The binder covered a largely helical surface of an HTH gntR-type domain-containing protein from Planctomycetota. This surface mixed hydrophobic side chains with several acidic ones and took in the target's N-terminus and nearby loops.

Target sequence: MDIDSNSHVPIYEQIVDSVRAGIAAGIYRPGEMLPSLRTMALELVVNPNTVQRAYEVLEREGIVYSRRGIGLFVTKQGVASSRAKSKSALLANLSGNIASARSAGLTDESIRATFEKILNRAAQHTRSKS

Starting minibinder, 77 residues: MSPENRREYHRLAREALREVRRVKDDFLENGGDPAEAARKQRRIIDRFFAEVRPLFGGDEELFKFRAALFMNQVKNL

Predicted complex (target, then binder):
């Protein structure tokens, strides 16, 4: 199952996060339509009200807009915000990794040296002068 | 999607997630070019999408939705 009913994350939030991930990954482009409430509820085996709540969140956040009688469509704004949220999550994960390294007893000097080594390896691939 | 096709989808998805996880773990352990790691992950994901697409019988809407769910799983690895 793609939705984890045992997760601390509510099911409607998992749906929101999945739509955001799809937009960030280029699966949904601006102007594309999301599945109908009925289709999604049947496929996920979840209460239609849960899908409705997820779609209401997406609309409230400007990620999608409603076309009367047709459906919900991805906005250009939704693409930008979904990519920005993905970047913010990566930075938060990096901060957490640094905190974990400190707890394991690594010095700030050692942490910096490790980052410099990794960054220099990538820079060597791109900075090659002949 | 049939119950048989759904079962096959989840089998292939678990395998693809394991492959993506190995690329992430290898990069974290051994370093290297982040862009190359991203390309390896993209290749695994594209191969998985191509592999599972026939299971949807031309239902593009359902395929995209399942793909979006999969990308959220990738993000959470």
């Amino acid at each position: 199952m793609d939705i984890d009913s045992n997760s601390h994350v509510p099911i409607y939030e998992q749906i929101v996060d999945s739509v955001r991930a799809g937009i960030a990954a280029g699966i949904y482009r601006p102007g594309e339509m999301l599945p109908s409430l009925r289709t999604m509820a049947l496929e996920l085996v979840v209460n239609p009200n849960t899908v409705q709540r997820a779609y209401e969140v997406l609309e409230r956040e400007g990620i999608v807009y409603s076309r009367r009688g047709i459906g919900l469509f991805v906005t250009k704004q939704g693409v930008a915000s979904s990519r920005a949220k993905s970047k913010s999550a990566l930075l938060a994960n990096l901060s957490g990794n640094i905190a974990s390294a400190r707890s394991a007893g690594l010095t700030d000097e050692s942490i910096r040296a490790t980052f410099e080594k990794i960054l220099n390896r990538a820079a060597q691939h791109t900075r090659s002068k002949s | 999607m049939s119950p048989e096709n759904r079962r096959e989808y989840h089998r292939l998805a678990r395998e693809a997630l394991r492959e993506v996880r190995r690329v992430k773990d290898d990069f974290l352990e051994n370093g290297g070019d982040p862009a190359e790691a991203a390309r390896k992950q993209r290749r695994i994901i594209d191969r998985f999408f191509a592999e599972v697409r026939p299971l949807f019988g031309g239902d593009e809407e359902l395929f995209k939705f399942r793909a979006a769910l999969f990308m959220n799983q990738v993000k959470n690895l």

The binder made most of its contacts through its third helix, which ran from the target's Pro35, Met40, Glu43 and Leu44 across to Ser18, Ala21 and Ile27. All structures and outcomes described here were computed, and none was measured in an experiment. Each variant was built from, and compared with, the best design up to that point, called the template.

The first variant changed phenylalanine 65 to asparagine, alanine 68 to serine and methionine 71 to isoleucine. Phe65 had rested on target Pro35, Met40 and Leu44, Ala68 had grazed the surface around target Tyr28, and Met71 had lain against target Ala21, Ala25 and Ile27. Predicted binding was greatly reduced, and no reliable binding pose emerged. Putting a polar amide on a hydrophobic patch was a plausible cause, though the substitutions were not separated.

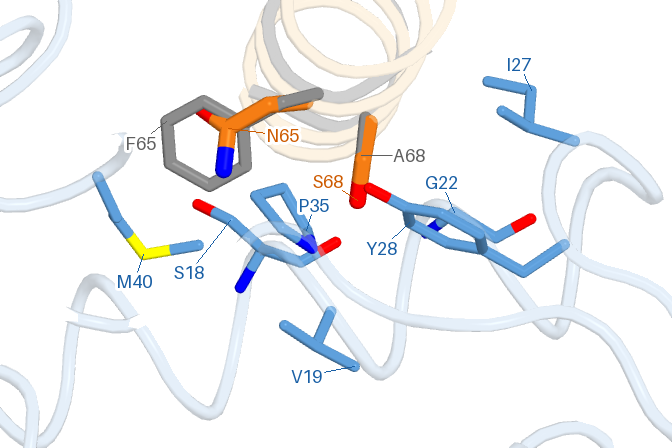
Phenylalanine 65 to asparagine and alanine 68 to serine, overlaid on the template's pose near target Tyr28, Pro35 and Met40, with old side chains gray, new ones orange and target residues blue. The close-ups each come from a single predicted structure, whose polar contacts are dashed; only those that persist from model to model count as bonds in the text.

Phenylalanine 65 to isoleucine, on its own, replaced the ring that lay on target Pro35, Met40 and Leu44. This variant was predicted to bind better and became the template. Ile65 kept those partners and added target Thr39 and Glu43, while binder Glu61 also settled against Thr39. The compact, branched side chain probably fitted the patch more closely while keeping it hydrophobic.

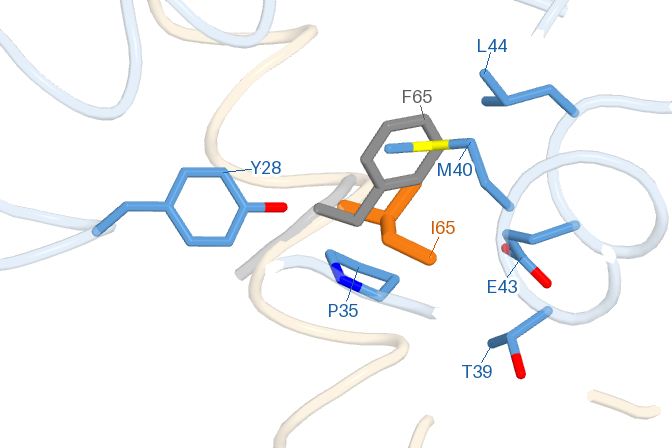
Phenylalanine 65 to isoleucine, with target Pro35, Thr39, Met40, Glu43 and Leu44.

Arginine 66 to alanine removed a side chain that formed a salt bridge with target Glu43 and a hydrogen bond to its backbone. The calculation strongly disfavored the variant and could not place it with confidence. A methyl group can make neither interaction, which suggested that the arginine anchored the helix to this acidic spot.

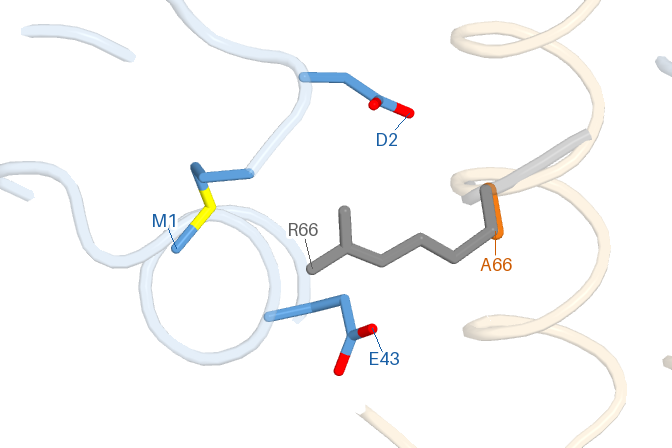
Arginine 66 to alanine, overlaid on the template's pose near target Met1, Asp2 and Glu43.

Another variant combined arginine 6 to isoleucine, asparagine 30 to methionine and leucine 69 to valine. Arg6 had paired with target Glu43, Asn30 had brushed target Arg121, and Leu69 had contacted target Asp2 and Ser18. Predicted binding was essentially unchanged, so the template stayed. Ile6 and Met30 made no lasting contact, and Val69 touched target Asp2 and Leu44. The salt bridge from binder Arg6 appeared dispensable, unlike the interactions of Arg66.

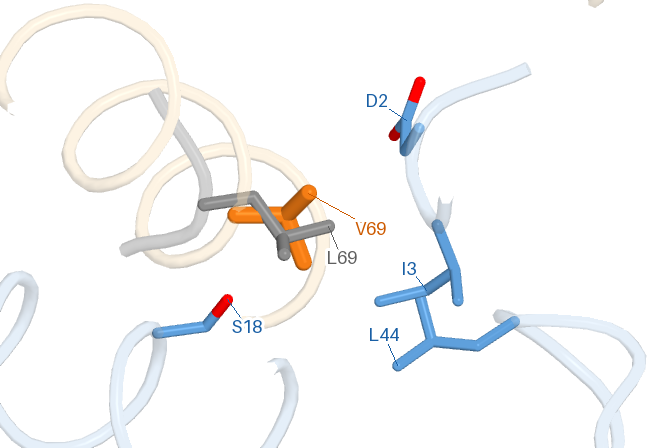
Leucine 69 to valine, with target Asp2, Ile3, Ser18 and Leu44.

Glutamate 36 to asparagine, alanine 68 to phenylalanine and lysine 75 to glutamate altered residues that had only skimmed the target: Glu36 at Lys129, Ala68 around Ser18 and Tyr28, and Lys75 at Asp17 and Ser86. The variant was predicted to bind much worse. Asn36 had no stable partner, Phe68 pressed on target Ser18, Val19, Tyr28 and Met40, and Glu75 hydrogen-bonded to target Ser86. Binder His10, Met71 and Asn72 lost contacts, so the ring may have shifted the binder, although the charge reversal could also have mattered.

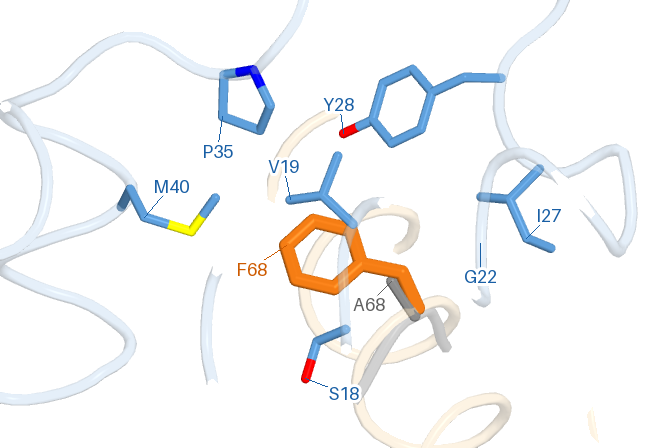
Alanine 68 to phenylalanine, with target Ser18, Val19, Tyr28 and Met40.

Phenylalanine 70 to tyrosine added a hydroxyl to a residue with no persistent target contact. The calculation showed no clear preference, and the template was kept. Tyr70 reached target Met1 while binder Leu69 lost touch with target Asp2, apparently an even trade.

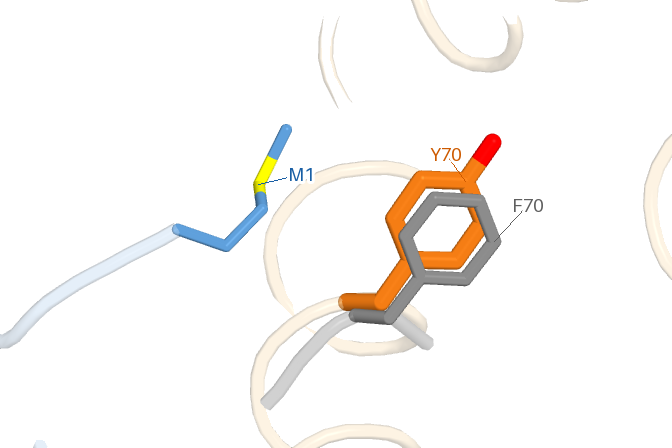
Phenylalanine 70 to tyrosine, beside target Met1.

Aspartate 33 to asparagine neutralized a loop residue that had just reached target Thr126. Predicted binding stayed about the same, as did the template. Asn33 had no regular partner, and the loop was probably too peripheral for its charge to matter.

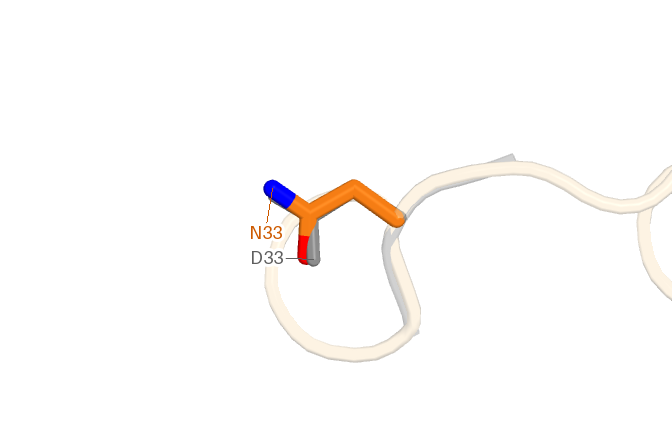
Aspartate 33 to asparagine, with the old binder overlaid on the new pose and no target residue near enough to draw.

Asparagine 30 to isoleucine, glutamate 61 to tryptophan and methionine 71 to valine came together. Asn30 had been at the edge of target Arg121, Glu61 on target Pro35 and Thr39, and Met71 on target Ala25 and Ile27. The variant was neither favored nor disfavored by the calculation and was not kept. Ile30 made a backbone hydrogen bond with target Arg121, Trp61 spread over target Met33, Leu34 and Pro35, and Val71 met target Ala21, Ala25 and Ile27. The new contacts brought no net benefit.

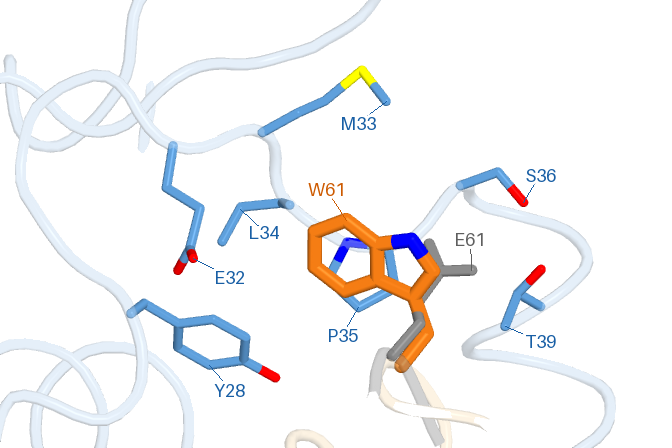
Glutamate 61 to tryptophan, with target Met33, Leu34, Pro35 and Thr39.

Glutamate 61 to arginine was tried with alanine 67 to lysine and methionine 71 to isoleucine. Glu61 had leaned on target Pro35 and Thr39, Ala67 on target Ile27, and Met71 on target Ala25 and Ile27. Predicted binding was reduced. Arg61 found no stable partner, and Lys67 and Ile71 only grazed the target. A long, charged lysine may have suited the hydrophobic Ile27 poorly, but no single substitution could be blamed.

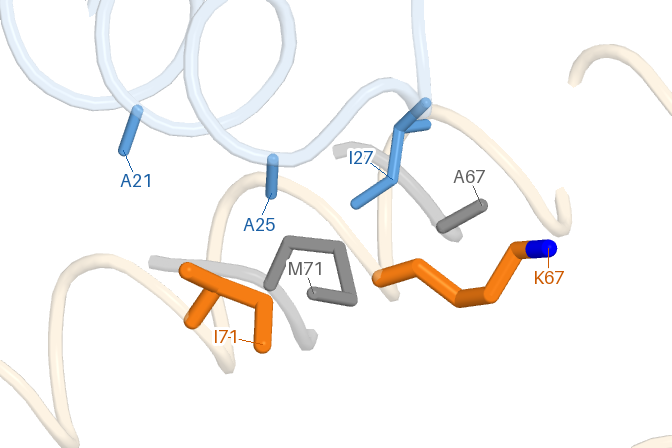
Methionine 71 to isoleucine and alanine 67 to lysine, with target Ala21, Ala25 and Ile27.

Glycine 32 to alanine added a methyl group to a loop position in faint contact with target Ala122 and His125. This left predicted binding unchanged and the template in place. Ala32 did not engage the target, again suggesting that the loop contributed little.

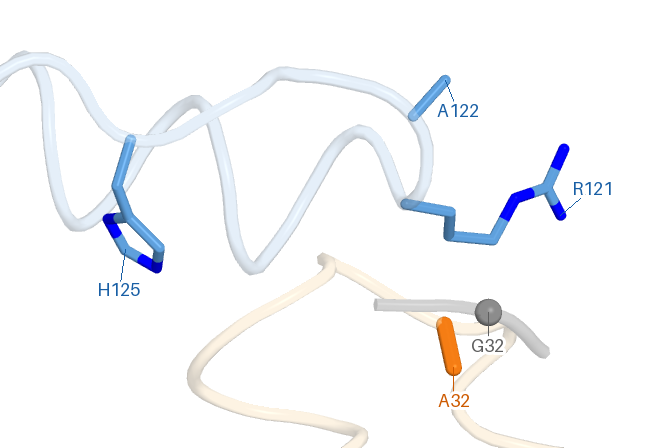
Glycine 32 to alanine, near target Arg121, Ala122 and His125.

The next variant carried alanine 68 to histidine, asparagine 72 to methionine and lysine 75 to asparagine. Ala68 had sat lightly near target Ser18 and Tyr28, Asn72 had covered target Asp17, Ser18 and Ala21, and Lys75 had brushed target Asp17 and Ser86. It was strongly disfavored by the calculation. His68 contacted target Ser18, Val19 and Met40 and hydrogen-bonded to Tyr28, but Met72 retained only Ser18, Asn75 made glancing contacts, and binder Ile65 lost target Leu44. As with phenylalanine, a ring at position 68 may have pushed the helix out of place.

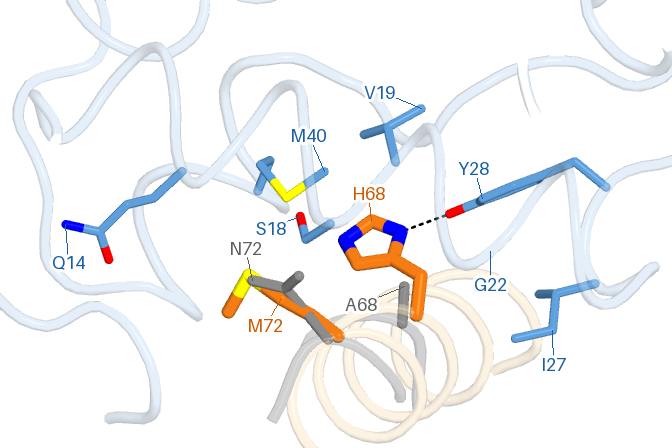
Alanine 68 to histidine and asparagine 72 to methionine, with target Ser18, Val19, Tyr28 and Met40.

Glutamate 36 to histidine accompanied lysine 64 to proline and alanine 67 to tryptophan. Glu36 had skimmed target Lys129, Lys64 had lain along target Ile27 and Tyr28 with a salt bridge to Glu32, and Ala67 had touched Ile27. Predicted binding fell sharply, leaving no dependable pose. Proline removes the salt bridge and tends to break helices, and tryptophan may have been too large; either could have been responsible.

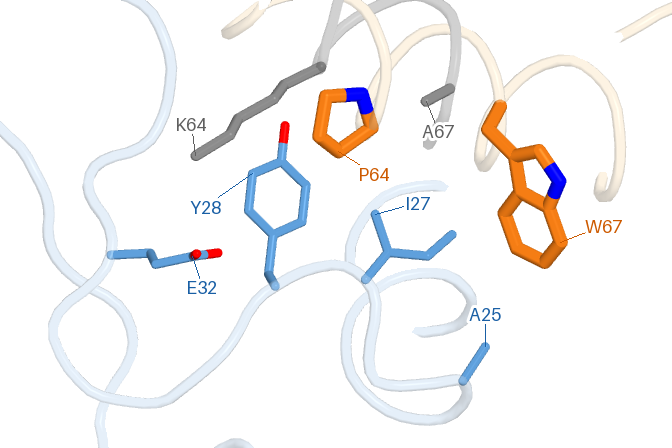
Lysine 64 to proline and alanine 67 to tryptophan, with target Ala25, Ile27, Tyr28 and Glu32.

Leucine 28 to glutamate, glutamate 61 to arginine and glutamine 73 to lysine formed another combination. Of the old residues, only Glu61 had consistently touched the target, at Pro35 and Thr39. Predicted binding was improved, and all three substitutions entered the template. Arg61 lay against target Thr39 and hydrogen-bonded to it, Lys73 reached target Met1, and Glu28 stayed out of contact. Extra positive charge may have suited this acidic face, but Arg61 had also appeared in a disfavored variant, so the credit belonged to the set.

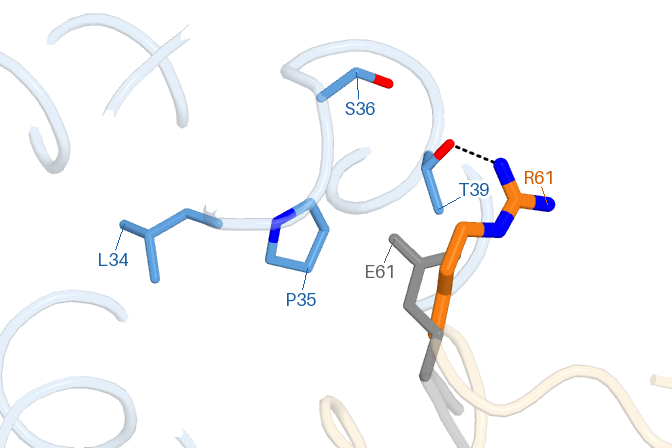
Glutamate 61 to arginine, with target Leu34, Pro35, Ser36 and Thr39.

Leucine 17 to isoleucine reshaped a first-helix residue that rested on target Met1. The variant was predicted to bind about as well as the template, which was retained. Ile17 only brushed Met1 and binder Ala13 lost it, implying that this packing was of minor importance.

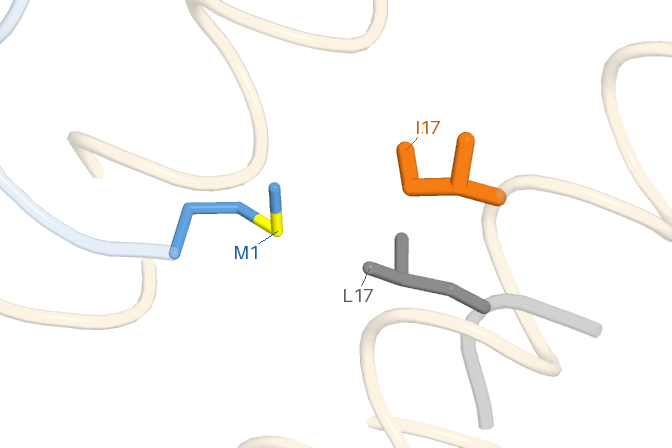
Leucine 17 to isoleucine, beside target Met1.

Lysine 73 to histidine replaced another side chain lying on target Met1. Predicted binding did not shift appreciably, and lysine was kept. His73 held Met1 and hydrogen-bonded to the backbone of target Asp2, but binder Leu69, Met71 and Asn72 lost contacts with target Leu44, Ile27 and Ala21, respectively. Gains and losses may have cancelled.

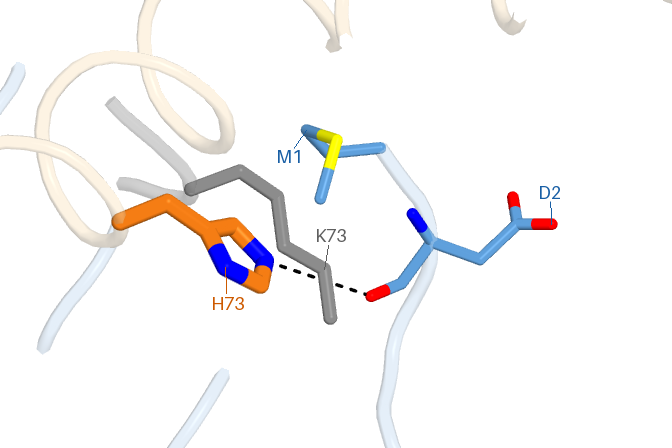
Lysine 73 to histidine, with target Met1 and Asp2.

Lysine 75 to arginine kept the charge of a residue in slight contact with target Asp17. The calculation rated the two alike, so the template stood. Arg75 touched target Ala21 and hydrogen-bonded to the backbone of Arg20, contacts that were perhaps too exposed to add much.

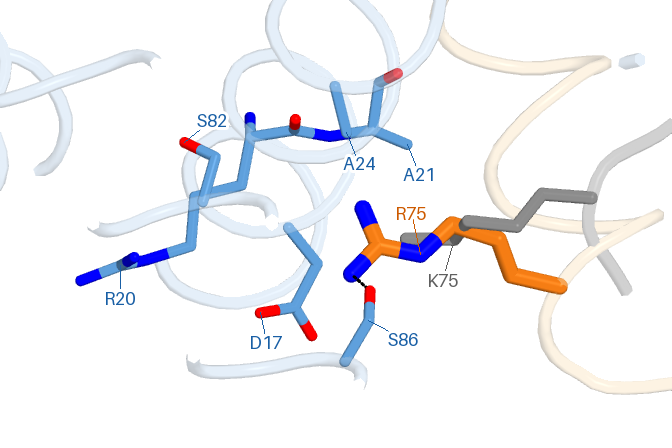
Lysine 75 to arginine, with target Asp17, Arg20 and Ala21.

Arginine 61 to aspartate, arginine 66 to proline and alanine 67 to leucine were made together. Arg61 had hydrogen-bonded to target Thr39, Arg66 had bridged target Asp2 and Glu43 and bonded to the backbones of Met1 and Glu43, and Ala67 had met target Ile27. The result was predicted to bind far worse. Asp61 lost contact, while Pro66 and Leu67 hardly reached Glu43 and Ile27. Given the earlier alanine result, losing Arg66 was probably enough, and proline may also have distorted the helix.

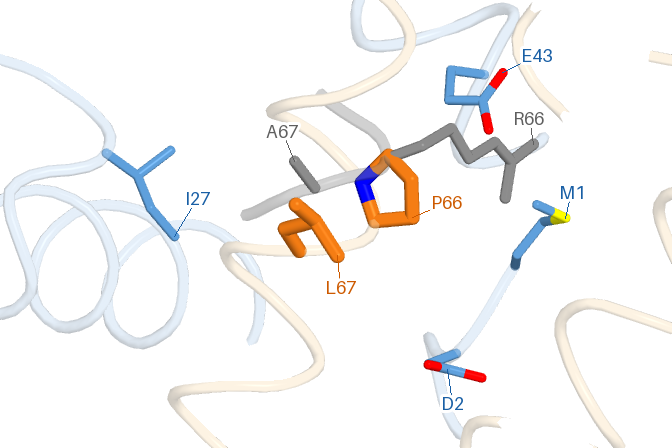
Arginine 66 to proline and alanine 67 to leucine, with target Met1, Asp2, Ile27 and Glu43.

Isoleucine 65 to glutamate changed the residue nestled among target Pro35, Thr39, Met40, Glu43 and Leu44. Predicted binding was severely reduced, and the pose became uncertain. A carboxylate there would be partly buried among hydrophobic groups and close to the like charge of Glu43, which likely explained the loss.

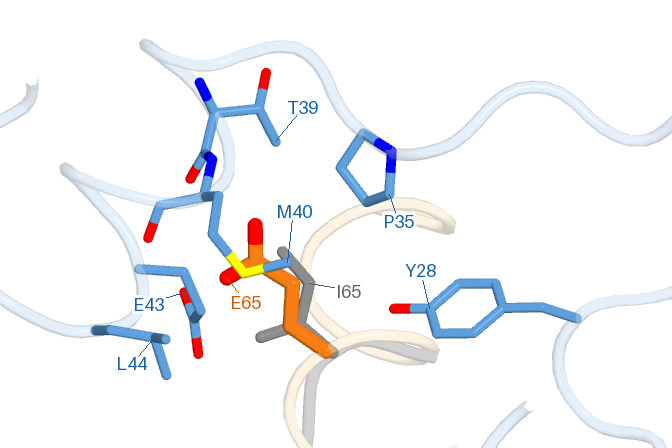
Isoleucine 65 to glutamate, overlaid on the template's pose near target Pro35, Met40, Glu43 and Leu44.

The best design overall carried leucine 28 to glutamate, glutamate 61 to arginine, phenylalanine 65 to isoleucine and glutamine 73 to lysine. It was predicted to bind far better than the starting design, with a confidently modelled interface.

Final sequence: MSPENRREYHRLAREALREVRRVKDDFEENGGDPAEAARKQRRIIDRFFAEVRPLFGGDERLFKIRAALFMNKVKNL

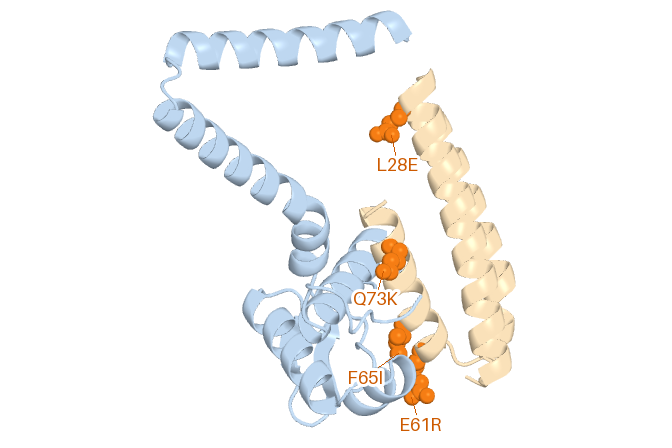
The whole final complex, with the target pale blue, the binder pale orange and side chains that differ from the start as orange spheres.

Against this target, the predictions favored an intact third helix with two anchors: a hydrophobic residue at position 65, preferably isoleucine, on target Pro35, Met40 and Leu44, and arginine at position 66 against target Asp2 and Glu43. Around them, the best design kept Lys64 paired with target Glu32, small alanines at 67 and 68 facing target Ile27 and Tyr28, hydrophobic residues at 69 and 71, and Asn72 over target Asp17 and Ser18. Arg61 and Lys73 were favored together with Glu28, though neither was shown to be essential.

The predictions argued against a polar or acidic residue at 65 and against removing Arg66. Larger side chains at 67 or 68 and prolines in the third helix were also disfavored, though always alongside other substitutions. Changes in the loop at 32 and 33, and added contacts at the rim, made little predicted difference.